The surface this nanobody covers is mostly helical, with a short loop at one edge, and mixes exposed hydrophobic side chains with several acidic ones. It belongs to an RNA polymerase sigma-70 region 2 domain-containing protein from Acholeplasmatales.

Target sequence: MTSEDISLLKQKDEATFNEFYNKYHKLFFSIIYKTIKNFQVTEELVIDVFCKILEDLDQYRGGNFKYWCITIAKNMAYMYLRKVIQERQTMEKYVEMETTKTDDSDKPDTVSEELLTEIKAIVDGETYEIIIMHLVQNLKFREIAVTKNMTTSSVIGKYDRGIKKIRSRIDYESYR

Starting nanobody, 112 residues: EVQLVESGGGLVQAGGSLRLSCVASGIRLYRHVIAWYRQPPGNERDWVATIIRKFTMYADSVKGRFTVSRDNAKNTLYLQMNSLEPEDTATYYCWDYVSGIWGQGTLVTVSS

The two are predicted to dock like this:
Amino acid sequence: MTSEDISLLKQKDEATFNEFYNKYHKLFFSIIYKTIKNFQVTEELVIDVFCKILEDLDQYRGGNFKYWCITIAKNMAYMYLRKVIQERQTMEKYVEMETTKTDDSDKPDTVSEELLTEIKAIVDGETYEIIIMHLVQNLKFREIAVTKNMTTSSVIGKYDRGIKKIRSRIDYESYR
Amino acid sequence: EVQLVESGGGLVQAGGSLRLSCVASGIRLYRHVIAWYRQPPGNERDWVATIIRKFTMYADSVKGRFTVSRDNAKNTLYLQMNSLEPEDTATYYCWDYVSGIWGQGTLVTVSS
């Protein structure tokens, strides 16, 4: 896009926005989908990228405009995944605390199929099962160990390495 | 399957008001970029307004008179048309940038 095109986009010129959308929406989809691996979530995040670009366009200081837009798309994908993983870790701590107090059947478990698919793409099948059993099915590590005929320390090790691997993919992409 | 269905068109006197609706199925309107277009009799389709999340854009000919809004619970897009002029006579369509699907249109006739 030229400097004139960027100026028209700041003014919310429809013809310029239409051209911008048609040029970039498949690119943003491709970038985000590599991380998210879910069509519907990716589709929503692509729209968020366009909104963020429009919000921040007055603050664009020059340089490679395409690269600036790509950076926004990558950051949105990573923030989404990081937030979902952090919400899972927070919920895990709450479950551990509450199992020492009382049992409550009111389950706030809203783990989307999209998140489960993403984790499955990052870690091996056994590690995936351990993560699901602990985070989604609320099994303690010793219960998982019995079920999978493993030691508790082996289960914890696979879980911890799996979570670190998921986090490492997020952290690596954040430096771009 | 994505479908967009417009309604609320009709005959109105110049200076009057009308509200059009676009009900979506197969998509969530909040997740998409949606536009209103209009086709005057015997002419090409002209852009009217676009909504993306909280952002709205309007053609110069309708700014200050038309307002686009969305009700996420009803998955419905609205076009509030005020101070209507005979030149606003057209078939009005909603269009989804993401799917490329057009609605079937609703006719608005503004009499002088």

Numbering is sequential along each chain and follows no antibody scheme. The binder's CDR2 lies across target K12, F17, I47 and C51, CDR1 meets target E44, and CDR3 reaches target F17, N18 and Y21. Framework W47 rests against target E14.

All structures and binding effects here come from computation, not measurement. Each variant is built on and compared with the parent, the best design so far.

## Variant 1: positions 31 and 52

Swapping R to F at position 31 and I to G at position 52 is predicted to make the binder far inferior to the parent. Parent R31 forms a salt bridge with target E44, and I52 sits against target I47 and C51. The variant cannot be placed reliably on the target. Glycine plausibly leaves a hydrophobic gap, but either swap could be responsible.

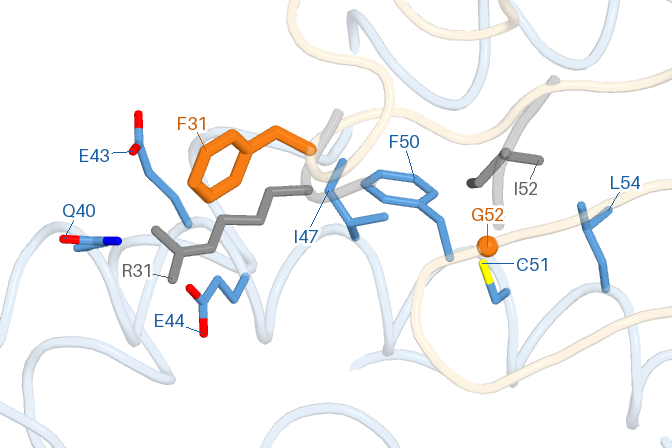
R to F at position 31 and I to G at position 52, with old side chains gray, new ones orange, and target residues including E44, I47 and C51 blue. These views use one predicted model apiece and draw its polar contacts as dashes; the description keeps to bonds found in a majority of the models.

## Variant 2: positions 30 and 57

Y to H at position 30 with M to Q at position 57 makes for a much worse predicted binder. Parent Y30 only grazes target E44, whereas M57 lies against target K12 and F17. No dependable binding arrangement emerges. Polar glutamine may suit that aromatic ring poorly, though its effect is not isolated.

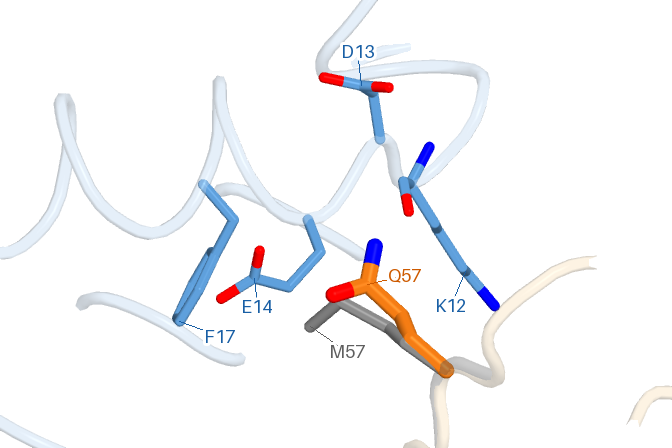
M to Q at position 57, laid onto the parent's pose near target K12 and F17.

## Variant 3: positions 31 and 57

With R to L at position 31 and M to D at position 57, affinity is expected to fall sharply. The new contacts are uncertain, but leucine cannot keep the salt bridge to target E44. Aspartate would also bring a negative charge beside target F17 and near acidic D13 and E14, a likely mismatch.

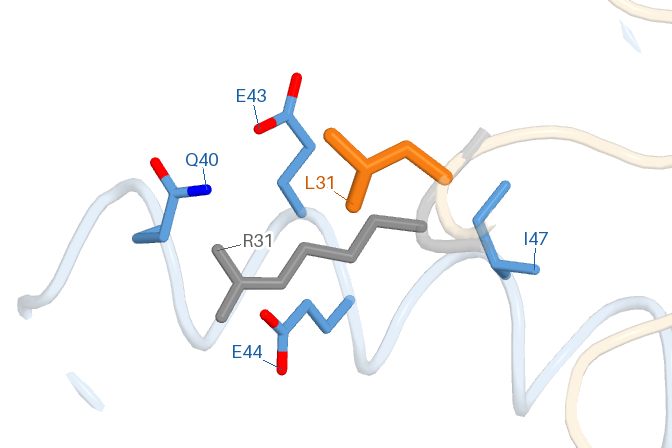
R to L at position 31, beside target Q40, E43, E44 and I47.

## Variant 4: positions 32 and 53

H to E at position 32 and R to L at position 53 leave the modelled binder far inferior to the parent. Parent H32 brushes target E43 and I47. Parent R53 hydrogen-bonds to the target's E44 backbone, lies along its I47 and C51, and pairs with its D48. The variant has no reliable pose, perhaps because both swaps make the binder more negative opposite an acidic helix.

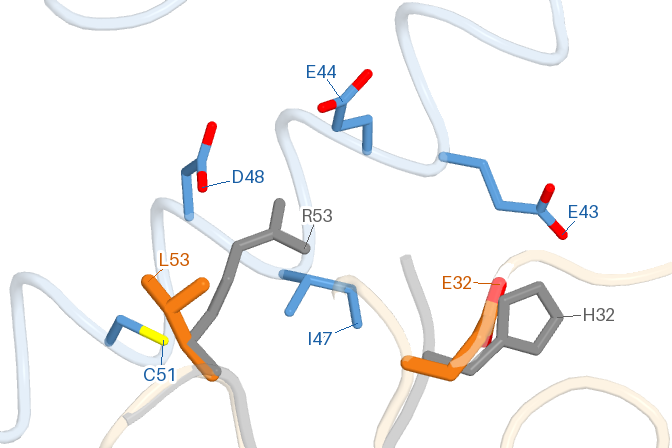
H to E at position 32 and R to L at position 53, laid onto the parent's pose near target E43, E44 and D48.

## Variant 5: position 55

F to Y at position 55 makes for a better predicted binder, which becomes the parent. Phenylalanine touches target K12, C51, L54 and E55, while tyrosine keeps only K12 and L54. Elsewhere, binder V33 gains target Y21, binder I52 trades target I47 for F17, and the backbone of binder T56 hydrogen-bonds to target K12. The added hydroxyl seems to help by changing how the surrounding interface settles.

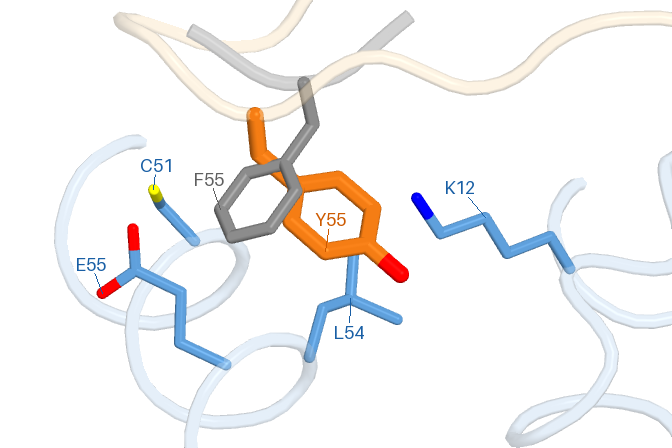
F to Y at position 55, among target K12, C51, L54 and E55.

## Variant 6: positions 52 and 97

After I to M at position 52 and Y to F at position 97, computed affinity drops steeply. Parent I52 contacts target F17 and C51. Parent Y97 covers target F17, N18 and Y21 and hydrogen-bonds to N18. Flexible methionine may fit less well than branched isoleucine, but without a trustworthy pose the cause stays open.

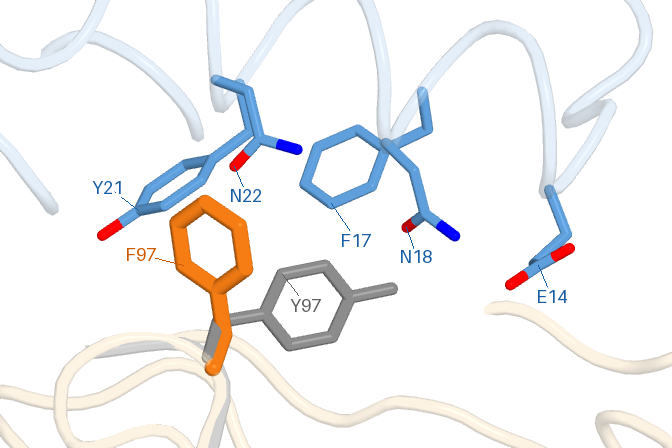
Y to F at position 97, laid onto the parent's pose near target F17, N18 and Y21.

## Variant 7: positions 31 and 33

R to Y at position 31 and V to I at position 33 are predicted to make the binder superior to the parent, and both carry forward. Binder Y31 still leans on target E44, although the salt bridge is gone. Binder I33 keeps valine's contacts with target F17 and Y21 and also reaches I47. Its extra carbon plausibly fills the hydrophobic patch better, though either swap may contribute.

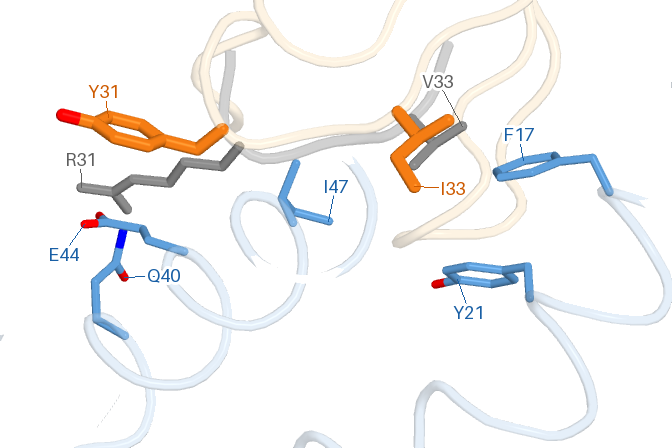
R to Y at position 31 and V to I at position 33, with target F17, Y21, E44 and I47.

## Variant 8: positions 31 and 100

Y to N at position 31 with G to Q at position 100 makes for a better modelled binder and a new parent. Asparagine keeps tyrosine's contact with target E44 and adds a hydrogen bond, a natural pairing of amide and carboxylate. Binder Q100 skims target N22, where glycine has no lasting contact. The hydrogen bond is the likelier explanation, but it is not tested alone.

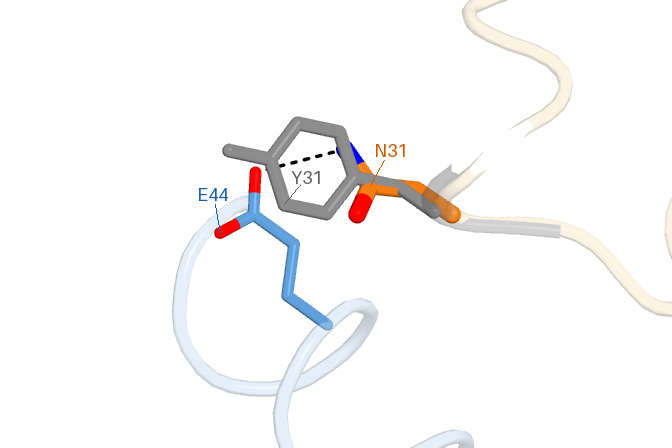
Y to N at position 31, next to target E44.

## Variant 9: positions 50 and 52

With T to R at position 50 and I to L at position 52, affinity is expected to decrease greatly. Unlike threonine, binder R50 engages the target, forming a salt bridge with its E14 and touching its F17. However, binder L52 keeps target C51 and loses F17. Binder Y37 also loses a hydrogen bond to target E14, and binder Y55 and T56 let go of target K12. The new salt bridge apparently cannot offset this wider disruption.

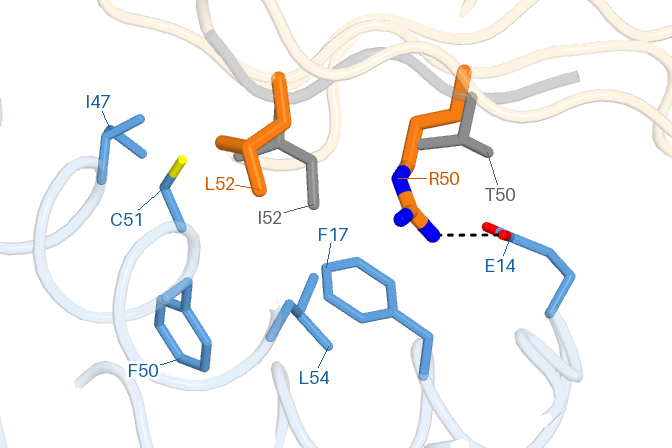
T to R at position 50 and I to L at position 52, near target E14, F17 and C51.

## Variant 10: position 53

R to G at position 53 leaves predicted binding far inferior to the parent's. Arginine's links to target E44, D48 and C51 vanish, leaving a faint touch on I47. Binder N31 also loses its hydrogen bond to target E44, while binder I52 picks up target F50. This single swap suggests that the long, positive side chain anchors the loop.

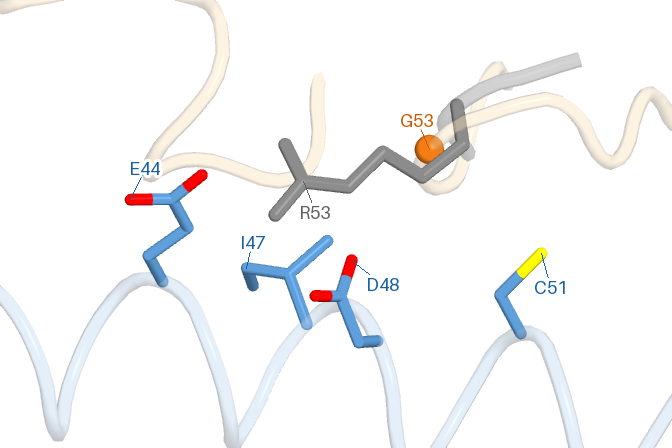
R to G at position 53, facing target E44, I47, D48 and C51.

## Variant 11: positions 33 and 53

I to T at position 33 with R to N at position 53 makes for a much worse predicted binder. Its placement is unresolved, so only chemistry offers a guide. Threonine puts a hydroxyl where isoleucine meets target F17, Y21 and I47, and short, neutral asparagine cannot form arginine's salt bridge with target D48.

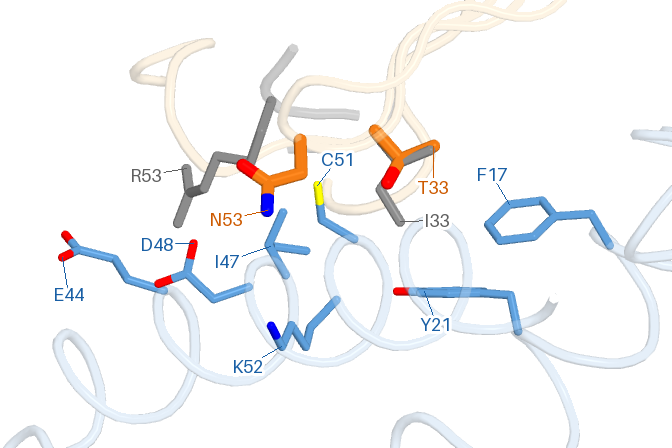
I to T at position 33 and R to N at position 53, laid onto the parent's pose near target F17, Y21, I47 and D48.

## Variant 12: position 55

Following Y to P at position 55, computed affinity falls a long way. Proline touches target C51 in place of K12 and L54, and a new salt bridge from binder R28 to target E44 does not rescue it. Losing the aromatic ring probably uncovers that edge of the site, and proline may also strain the loop.

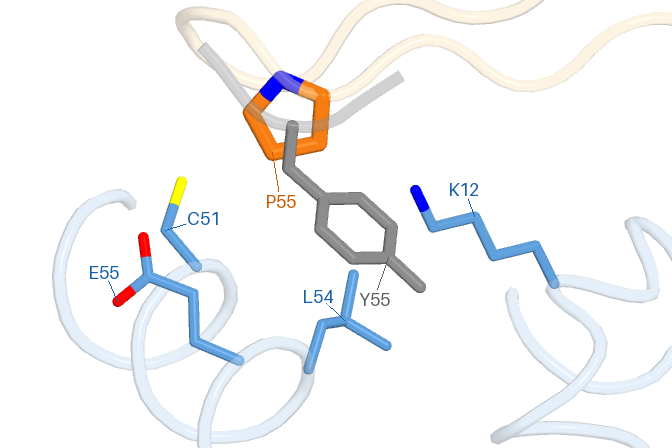
Y to P at position 55, with target K12, C51, L54 and E55.

## Variant 13: positions 31 and 53

N to L at position 31 and R to P at position 53 are expected to make the binder far inferior to the parent. No convincing complex emerges. Neither new side chain can donate a hydrogen bond or carry a charge, so the polar links to target E44 and D48 are presumably lost.

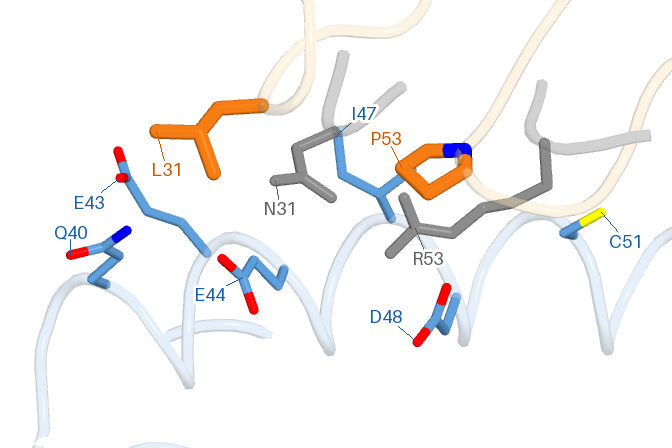
N to L at position 31 and R to P at position 53, near target E44, I47, D48 and C51.

## Variant 14: position 53

R to K at position 53 makes for essentially unchanged predicted binding, and the parent keeps arginine. Lysine retains the contacts with target I47 and C51 and the salt bridge to D48, but drops the hydrogen bond to the target's E44 backbone. A long hydrocarbon stem with a positive tip appears to be enough.

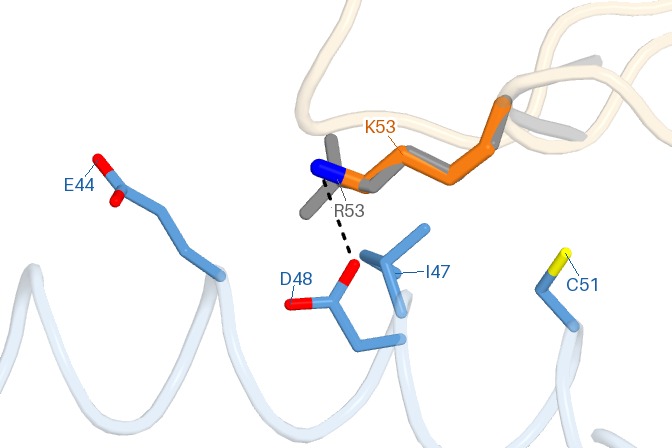
R to K at position 53, beside target E44, I47, D48 and C51.

## Variant 15: positions 31 and 97

With N to Y at position 31 and Y to A at position 97, predicted affinity decreases sharply. Binder Y31 touches target E44 without asparagine's hydrogen bond. Parent Y97 hydrogen-bonds to target E14 and covers F17, N18 and Y21, whereas alanine scarcely reaches Y21. Since an earlier parent tolerates Y31, the missing bulk at 97 is probably the larger cost.

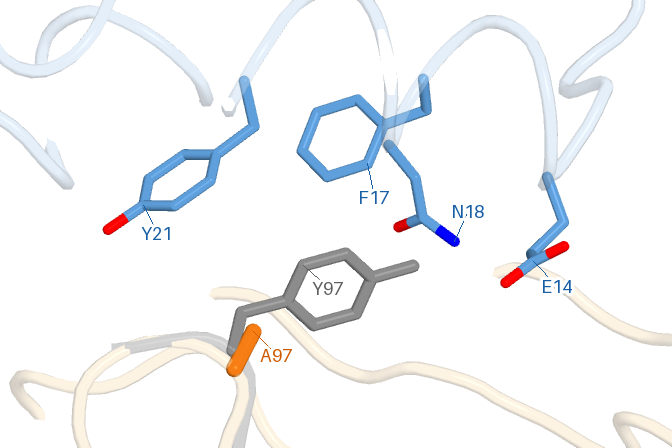
Y to A at position 97, opposite target E14, F17, N18 and Y21.

## Variant 16: positions 56 and 97

T to L at position 56 and Y to L at position 97 make the modelled binder superior to the parent, and both are kept. Binder L56 preserves the backbone hydrogen bond to target K12. Binder L97 gives up the hydrogen bond to target E14 but still covers F17, N18 and Y21. Binder Y37 now presses against target E14 and hydrogen-bonds to N18, and binder Y55 reaches target E55. The smaller residue at 97 may let the framework settle closer, though the two swaps cannot be separated.

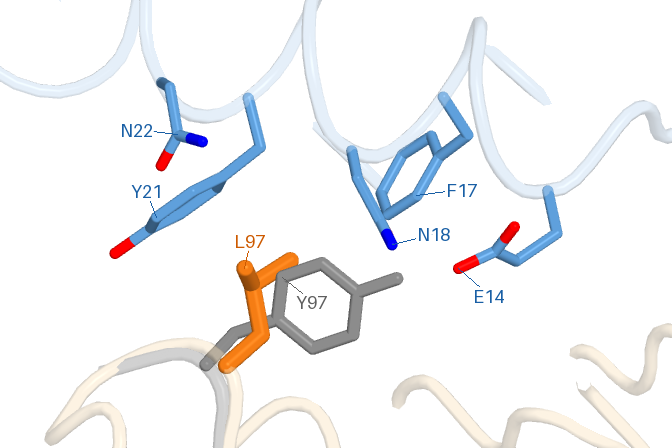
Y to L at position 97, near target E14, F17, N18 and Y21.

## What the predictions favor

Variant 16 is the best design overall, with far better predicted binding than the start. It carries N31, I33, Y55, L56, L97 and Q100.

Final sequence: EVQLVESGGGLVQAGGSLRLSCVASGIRLYNHIIAWYRQPPGNERDWVATIIRKYLMYADSVKGRFTVSRDNAKNTLYLQMNSLEPEDTATYYCWDLVSQIWGQGTLVTVSS

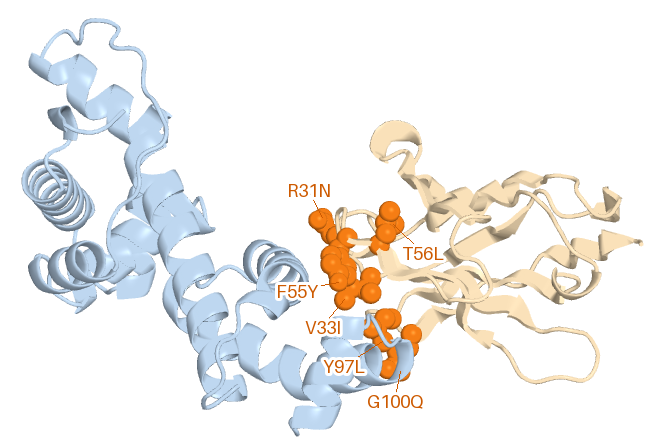
The whole final complex, with the target pale blue, the binder pale orange, and side chains that differ from the start as orange spheres.

The predictions favor hydrophobic cover over target F17, Y21, I47 and C51, supplied by isoleucines at binder positions 33 and 52 and a sizeable side chain at 97, which need not be aromatic. Near target K12, they favor tyrosine at binder position 55 and a backbone hydrogen bond from 56. Binder I52 and M57 are sensible to keep, although their replacements fare poorly only in paired swaps and are never tested alone.

The surrounding acids call for polar partners: arginine or lysine at binder position 53 for target D48, a hydrogen-bond donor such as asparagine at 31 for target E44, and framework Y37, alongside W47, for target E14. The predictions argue against short or neutral residues at 53, proline at 55 and, less directly, alanine at 97, added negative charge, or a new salt bridge that comes at the expense of existing contacts.